A tyrosine in a loop near the target's C-terminus marks one edge of this site, which also spans two helices. The target is the ribonuclease P protein component from Seleniivibrio, and the binder is a nanobody. All structures and binding outcomes here are model outputs rather than measurements.

Target sequence: MSESFPKQDRIRTKRDFERVFRQGKKKQGRLVCLHYLYNKEDRTRVGITVSKKVDKRAVVRNLVKRRIREIFRRNRQSFPDCLDIVFRALPACAAAEYGELRDEIISLAADIGYKTTDTFPDKIV

Starting nanobody: QVQLQESGGGLVQAGGSLRLSCAASGSISSDARVGWYRQAPGKQREFVAISYETNLNYAGSVKGRFTISRDNAKNTVYLQMNSLEPEDTAVYYCNVRYGIGNYWGQGTQVTVSA

Computed backbone of the complex, before any changes:
């Protein structure tokens, strides 16, 4: 079962995708590449690109998009806030199993975002 | 400022067990995402286990063999590793994420001999 993915959490315009690709940092995996850039919003926004280099068939490309979107929805807490993130599927992604893709995405998410020198905020449980 | 320190690594024979600990110098919120990652030589750092609220997630390669747990009263996160294999050889890192904060320990070496 999937939760709704609100439109305000999506990167929708070609200009925004191009900005993230041009100005953002990247983390390269075997199945996907994550491009990311700090935004001025209070939330992370996500875009997904799957080119014909991954598969010529639109149904396959759409399946890859759905899998990545589902992985993000179910694992949103693995990602920092305040980022524009573009998932760019790589050619190996079409043949990957769901668990493989999920594990790689979660691994890449650990290395994106704020610097490791960030202090843990004051916190009472 | 919170600092994380891993311990419990070492050399173990295949089939053996180890328990890793990650001590925090400050309070860890119950809302914090805590986890373990590992990095073998020449490989990218990879996800091992994550605990967030009541949810536990494991990498496919360790599911059924490793167990993450946390003791909020002691500000400590644990990783119980059973049925260790040589492919589990890596430096293991503790990670805590809360709000915009993303905190890493320095790592502890786990070496599994055949």
């Amino acid at each position: 079962m999937s939760e709704s993915f609100p439109k305000q959490d999506r990167i929708r315009t070609k200009r925004d995708f191009e900005r993230v690709f041009r100005q953002g940092k990247k983390k390269q995996g075997r199945l996907v590449c994550l491009h990311y850039l700090y935004n001025k919003e209070d939330r992370t926004r996500v875009g997904i690109t799957v080119s014909k280099k991954v598969d010529k068939r639109a149904v396959v490309r759409n399946l890859v998009k759905r899998r990545i979107r589902e992985i993000f929805r179910r694992n949103r807490q693995s990602f920092p806030d305040c980022l524009d993130i573009v998932f760019r599927a790589l050619p190996a992604c079409a043949a990957a199993e769901y668990g493989e893709l999920r594990d790689e995405i979660i691994s890449l998410a650990a290395d994106i975002g704020y610097k490791t020198t960030d202090t843990f905020p004051d916190k009472i449980v | 400022q919170v600092q994380l320190q891993e311990s419990g690594g070492g050399l173990v024979q295949a089939g053996g067990s180890l328990r890793l600990s990650c001590a925090a110098s400050g309070s860890i919120s119950s809302d914090a995402r805590v986890g373990w990652y590992r990095q073998a030589p020449g490989k990218q750092r990879e996800f091992v286990a994550i605990s967030y609220e009541t949810n536990l997630n494991y990498a496919g390669s360790v599911k059924g063999r490793f167990t993450i747990s946390r003791d909020n009263a002691k500000n400590t996160v644990y990783l119980q590793m059973n049925s260790l294999e040589p492919e589990d050889t890596a430096v293991y890192y503790c990670n805590v994420r809360y709000g915009i904060g993303n905190y890493w320990g320095q790592g502890t070496q786990v070496t599994v001999s055949a």

Numbering is sequential along each chain, not by an antibody scheme. At the start, the nanobody's framework lies against the target helix running from Arg102 to Ala110. CDR1 and CDR2 meet target Gln77 on the other helix, and CDR3 reaches that tyrosine, Tyr114. Each trial mutates the current lead, initially the starting nanobody.

## Trial 1: Tyr52Ser

Benchmarked against the current lead, Tyr52Ser ranks about equally for predicted binding and is not kept. In CDR2, the tyrosine rests against target Gln77, which serine only grazes. The pose shifts and binder Arg97 gains a hydrogen bond to the target's Ile112 backbone, perhaps offsetting the lost packing.

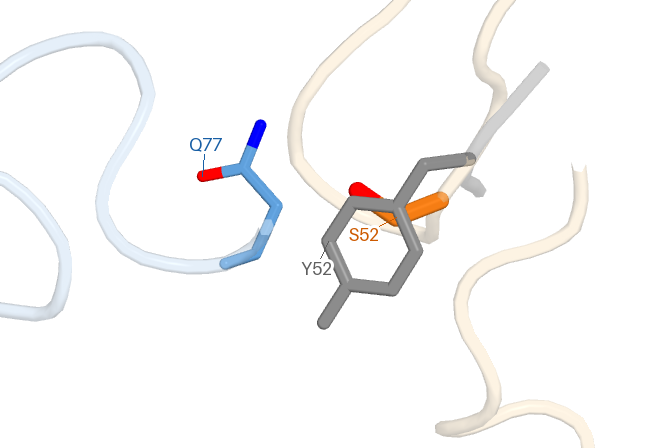
Tyr52Ser beside target Gln77, with the old side chain gray, the new one orange and the target blue. Dashes in these pictures mark polar contacts in a single prediction; the text counts only contacts that most of the models share.

## Trial 2: Tyr52Arg

Per the model, binding after Tyr52Arg moves sharply downward. The ring against target Gln77 gives way to a long cation, and the complex cannot be placed reliably. Since serine is tolerated, arginine's charge or reach is a likelier cause than losing the ring.

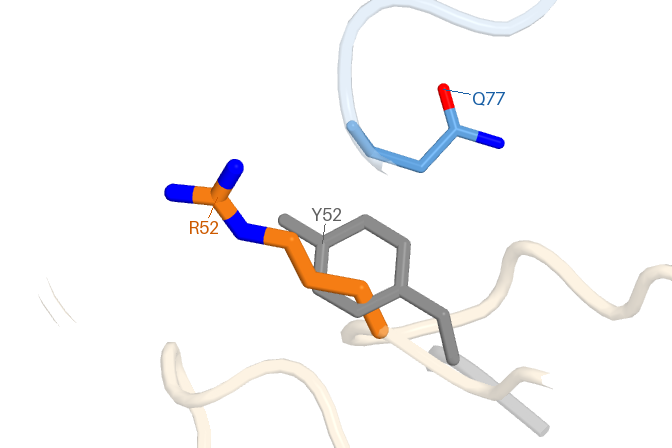
Tyr52Arg beside target Gln77.

## Trial 3: Tyr58Asp

The Tyr58Asp variant shows essentially unchanged predicted binding and is set aside. This CDR2 tyrosine only brushes target Arg102 and Asp103, and aspartate brushes Arg102 without forming a salt bridge. Elsewhere, binder Tyr98 settles against target Ile124, with no evident benefit.

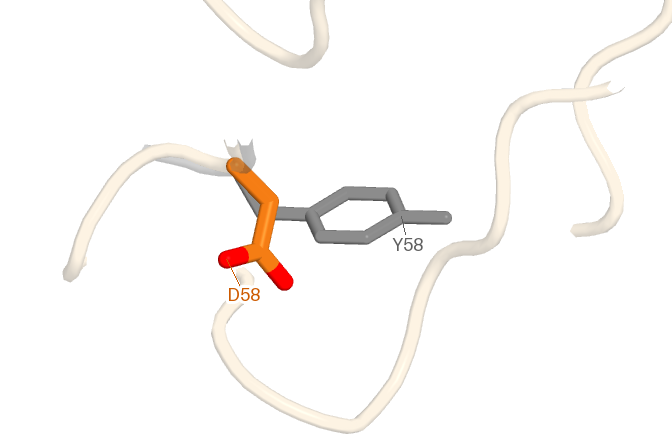
Tyr58Asp, with no target residue close enough to draw.

## Trial 4: Ser30Gly

Predicted binding after Ser30Gly is on par with that of the current lead, which stays. Neither residue at this CDR1 position holds a steady target contact, so the hydroxyl appears dispensable. Binder Tyr98 again picks up target Ile124.

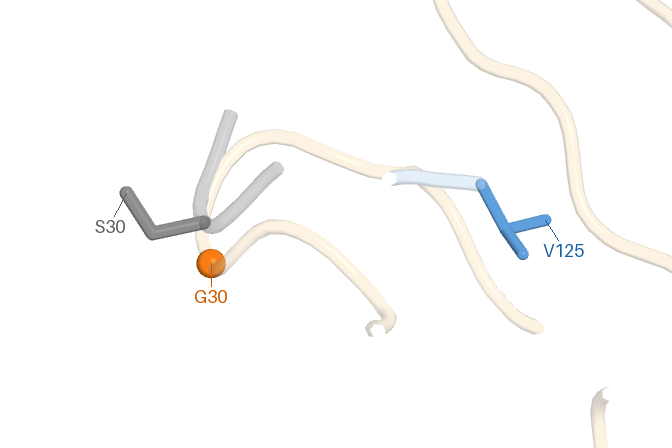
Ser30Gly near target Val125.

## Trial 5: Ser27Thr/Tyr103Ala

Modelled binding under Ser27Thr/Tyr103Ala is impaired. In CDR1, serine skims target Val125, and threonine skims both Ile124 and Val125. In CDR3, the tyrosine's packing on target Pro121 becomes an alanine contact with Phe120. Losing the broad ring may be the cost, but neither mutation is tested alone.

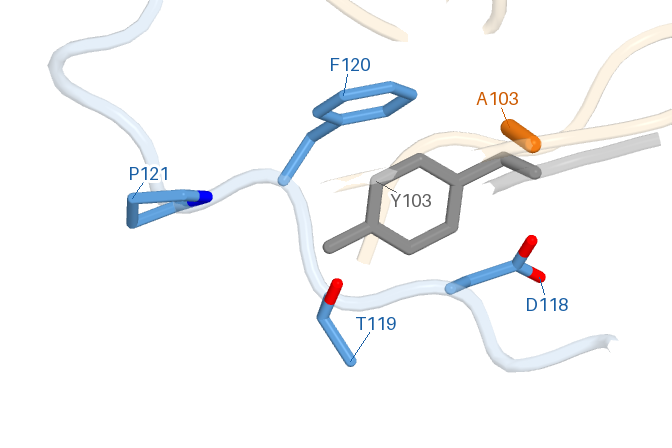
Tyr103Ala among target Asp118, Thr119, Phe120 and Pro121.

## Trial 6: Ser27Asp/Arg97Ser

Against the current lead, Ser27Asp/Arg97Ser ranks far lower for predicted binding, with no dependable pose. Arg97 in CDR3 hydrogen-bonds to the target's Ala109 backbone, which serine is probably too short to reach. Asp27 also brings a charge near target Val125, so the blame cannot be assigned.

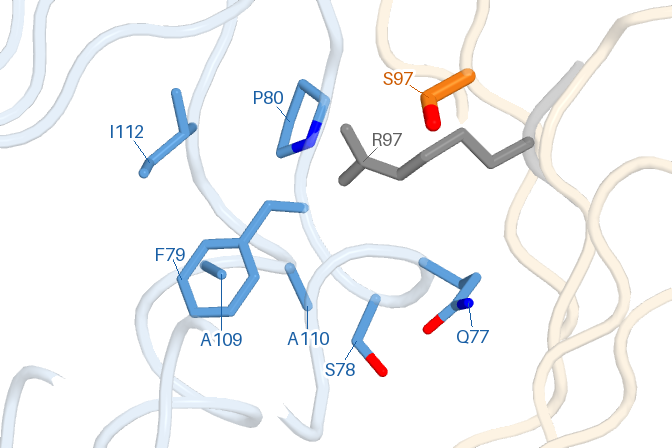
Arg97Ser near target Gln77, Ser78, Ala109 and Ala110.

## Trial 7: Asn57Leu

Computed binding after Asn57Leu drops steeply, and the model settles on no clear pose. The CDR2 asparagine lightly touches target Asn75. Leucine is similar in size but its side chain cannot hydrogen-bond, which suggests this spot needs a polar group.

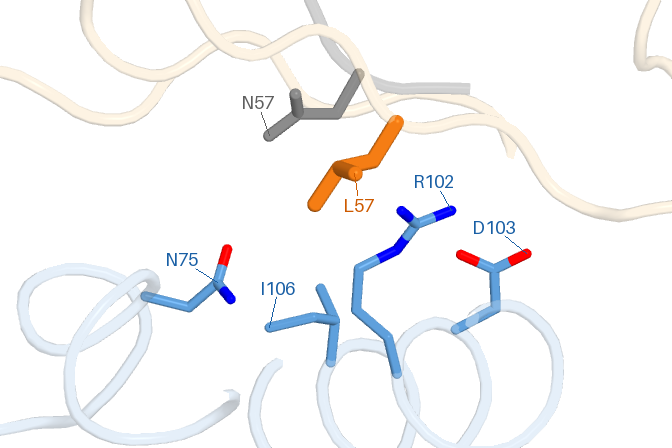
Asn57Leu near target Asn75, Arg102, Asp103 and Ile106.

## Trial 8: Tyr98Gly

The Tyr98Gly variant shows greatly reduced predicted binding and an uncertain pose. Tyr98 has no lasting target contact in the current lead, so contacts do not explain this. Glycine may loosen CDR3 next to Arg97.

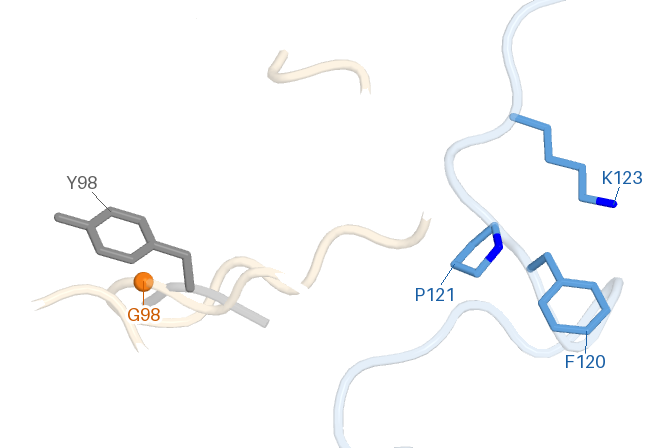
Tyr98Gly near target Phe120, Pro121 and Lys123.

## Trial 9: Arg97Ile/Tyr98Glu

Predicted binding after Arg97Ile/Tyr98Glu is far worse than that of the current lead, and no trustworthy pose emerges. Isoleucine cannot replace arginine's hydrogen bond to the target's Ala109 backbone, while glutamate removes a ring that may support CDR3. Either could be responsible.

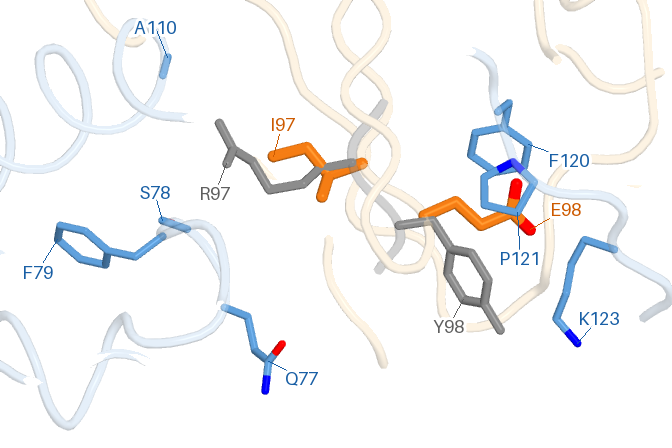
Arg97Ile/Tyr98Glu laid onto the earlier pose, near target Ser78, Ala110, Phe120 and Lys123.

## Trial 10: Arg33Gln

Modelled binding under Arg33Gln is improved, and this variant becomes the current lead. In CDR1, arginine merely lies against target Gln77 and Ser78. Glutamine still packs on Gln77 and hydrogen-bonds to both, so a shorter, neutral amide seems to suit this uncharged polar pair. The pose shifts, adding a hydrogen bond from binder Asn57 to target Asn75 and packing between binder Asn102 and target Tyr114.

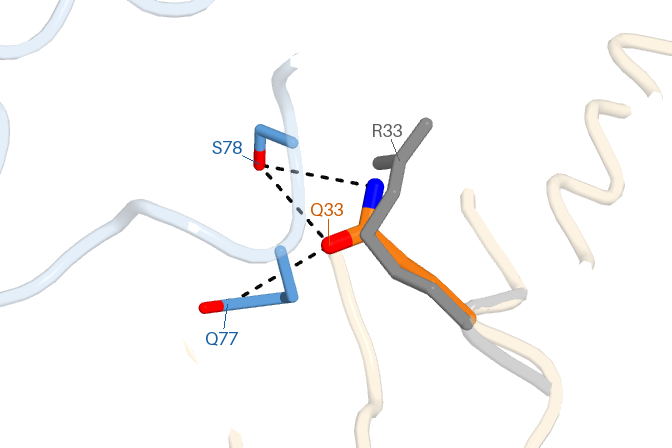
Arg33Gln beside target Gln77 and Ser78.

## Trial 11: Ala59Arg

Benchmarked against the current lead, Ala59Arg ranks far lower for predicted binding. The CDR2 alanine just reaches target Asp103. Arginine could in principle pair with that acid, but no reliable pose is found. Its bulk may crowd the neighbouring backbone contacts with the helix.

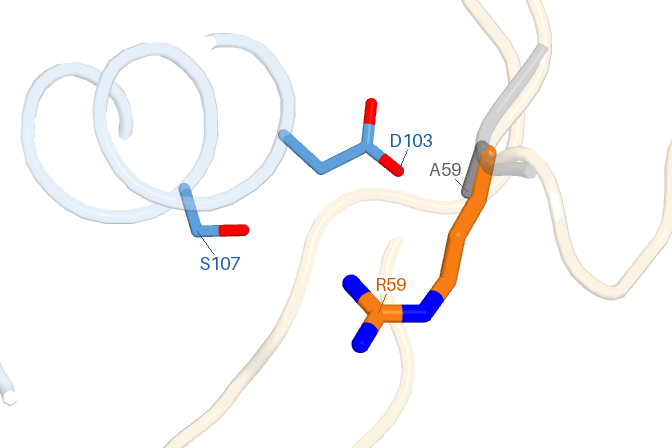
Ala59Arg laid onto the earlier pose, near target Asp103 and Ser107.

## Trial 12: Arg97Lys

Per the model, binding after Arg97Lys falls a long way, leaving the pose unresolved. In the current lead, Arg97 rests on target Ser78 and hydrogen-bonds to the backbone of Ala109 and Ala110. Lysine keeps the charge but lacks the forked guanidinium, which may be needed to span them in this setting.

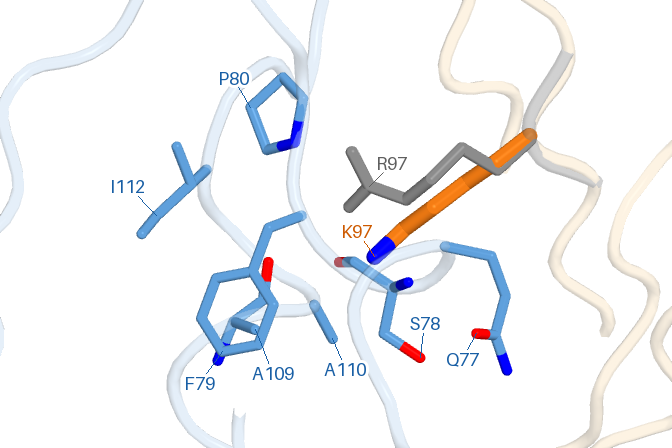
Arg97Lys laid onto the earlier pose, near target Ser78, Ala109 and Ala110.

## Trial 13: Arg97Lys/Gly101Asp

The Arg97Lys/Gly101Asp variant shows improved predicted binding and becomes the current lead. In a shifted pose, Lys97 keeps the packing on target Ser78 and the bond to Ala110, but loses Ala109. Gly101 has no steady contact, and Asp101 only grazes target Tyr114.

Since Arg97Lys alone fares so poorly, Gly101Asp makes the difference when lysine is present. Its faint contact does not explain why; it may stiffen CDR3 or balance the loop's charge. It is never tested alongside Arg97.

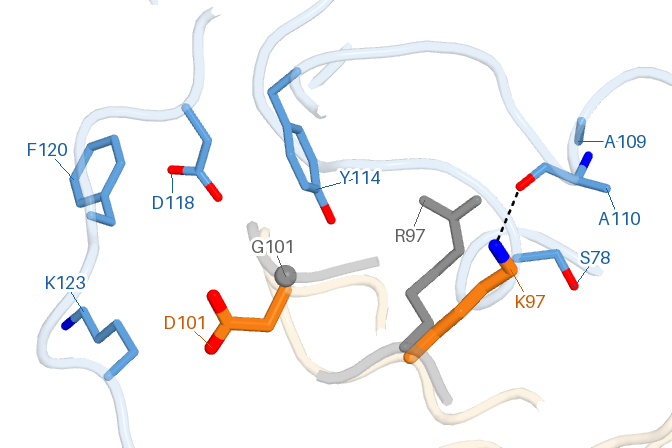
Arg97Lys/Gly101Asp near target Ser78, Ala109, Ala110 and Tyr114.

## Trial 14: Gly99Arg

Predicted binding after Gly99Arg is better than that of the current lead, and the mutation is carried forward. The CDR3 glycine makes only glancing contact with target Pro80, Asp81 and Tyr114. Arginine forms a salt bridge with Asp81, the likely source of the gain.

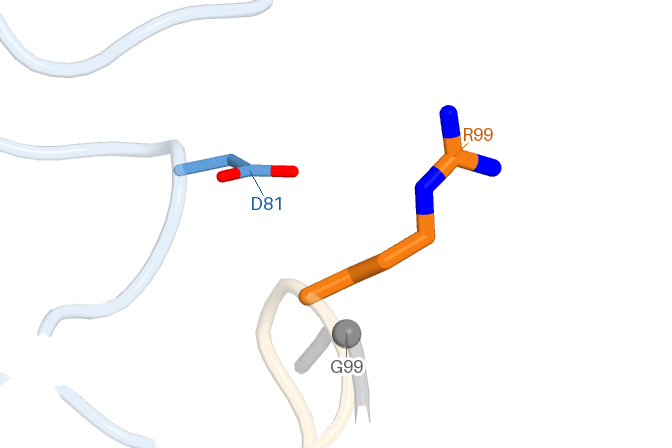
Gly99Arg beside target Asp81.

## Trial 15: Tyr58Arg

Modelled binding under Tyr58Arg is severely impaired, with no convincing pose. By now, the backbone of binder Tyr58 hydrogen-bonds to target Arg102. A second positive charge nearby could be repelled, or losing the ring could unsettle that backbone.

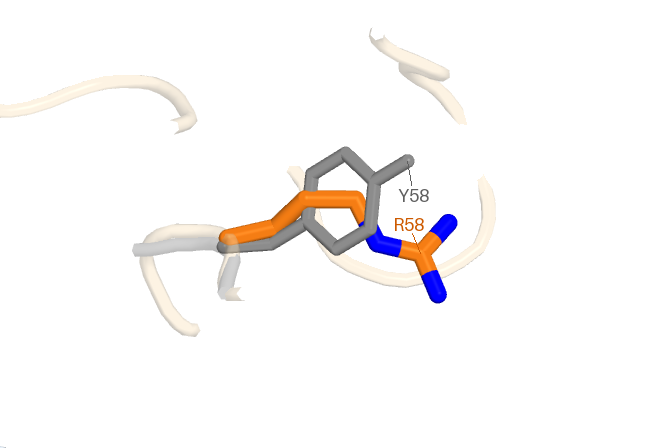
Tyr58Arg laid onto the earlier pose, with no target residue close enough to draw.

## Trial 16: Tyr58Ser

Against the current lead, Tyr58Ser ranks far lower for predicted binding. Serine holds no steady target contact, and the bond to Arg102 is gone. The pose shifts, also breaking the hydrogen bonds from binder Gln44 to target Gln28 and from binder Ile100 to target Lys115.

Repulsion cannot explain a neutral serine, so the ring may help position the backbone. Aspartate's earlier tolerance could reflect its charge, or a lead that had not yet formed the Arg102 bond.

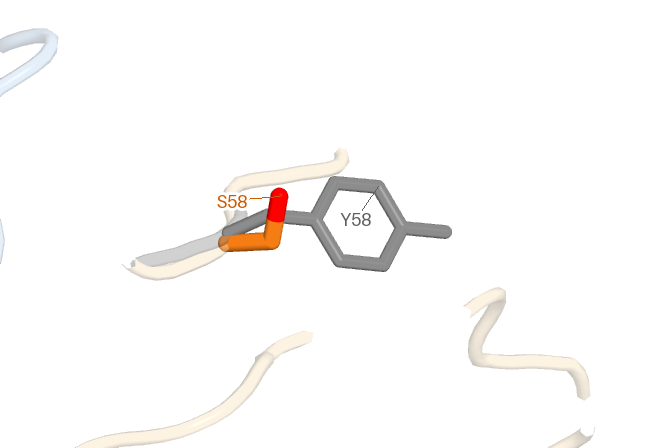
Tyr58Ser with the old binder laid onto the new pose and no target residue close enough to draw.

## Trial 17: Ile50Met

Computed binding after Ile50Met moves far downward, and the pose becomes doubtful. The CDR2 isoleucine makes only light contact with target Ser78 and Ile106, which hardly explains the loss. Longer, unbranched methionine may fit poorly between the two helices.

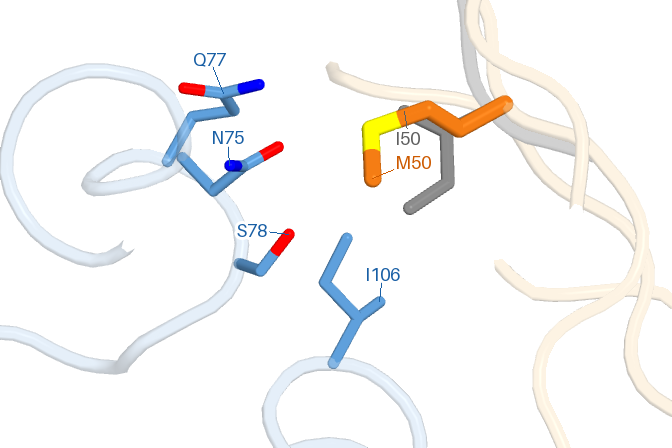
Ile50Met near target Asn75, Gln77, Ser78 and Ile106.

## The resulting design

The best design overall carries Arg33Gln/Arg97Lys/Gly99Arg/Gly101Asp. Its predicted binding is far better than that of the starting nanobody, and its interface is modelled with confidence.

Final sequence: QVQLQESGGGLVQAGGSLRLSCAASGSISSDAQVGWYRQAPGKQREFVAISYETNLNYAGSVKGRFTISRDNAKNTVYLQMNSLEPEDTAVYYCNVKYRIDNYWGQGTQVTVSA

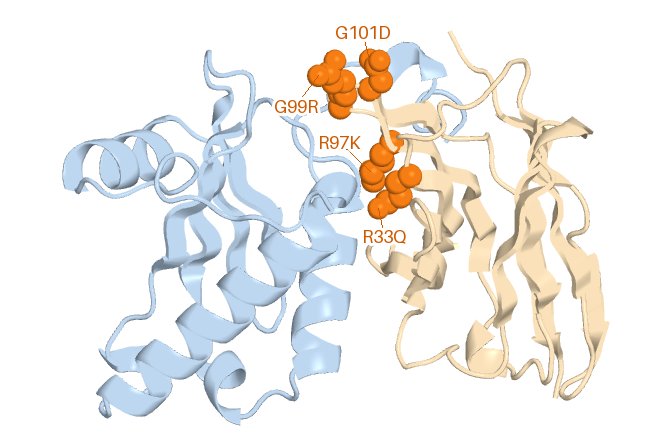
The final complex, with the target pale blue, the binder pale orange and the side chains that differ from the start as orange spheres.

## What the target wants

The predictions favor neutral amides facing the target's polar helix: binder Gln33 for Gln77 and Ser78, and binder Asn57 for Asn75. On the other helix, binder Phe47 covers Asp103, Ile106 and Ser107, while binder Tyr37 and Trp104 cover Ala110. These aromatics are never varied, so only their contacts argue for them. The backbones of binder Tyr58 and Gly60 bond to target Arg102 and Asp103.

In CDR3, the model favors arginine at 99 to pair with target Asp81, and a long, positive hydrogen-bond donor at 97 for the backbone around target Ala110. Lysine serves there only when accompanied by Asp101. Binder Ile100 and Asn102 engage the target's Lys115 backbone and Tyr114, respectively.

The predictions disfavor arginine at binder positions 52, 58 and 59, leucine at 57, methionine at 50, glycine at 98 and, in the later lead, serine at 58. Residues with little direct contact, such as binder Ile50 and Tyr98, are therefore not necessarily free to change.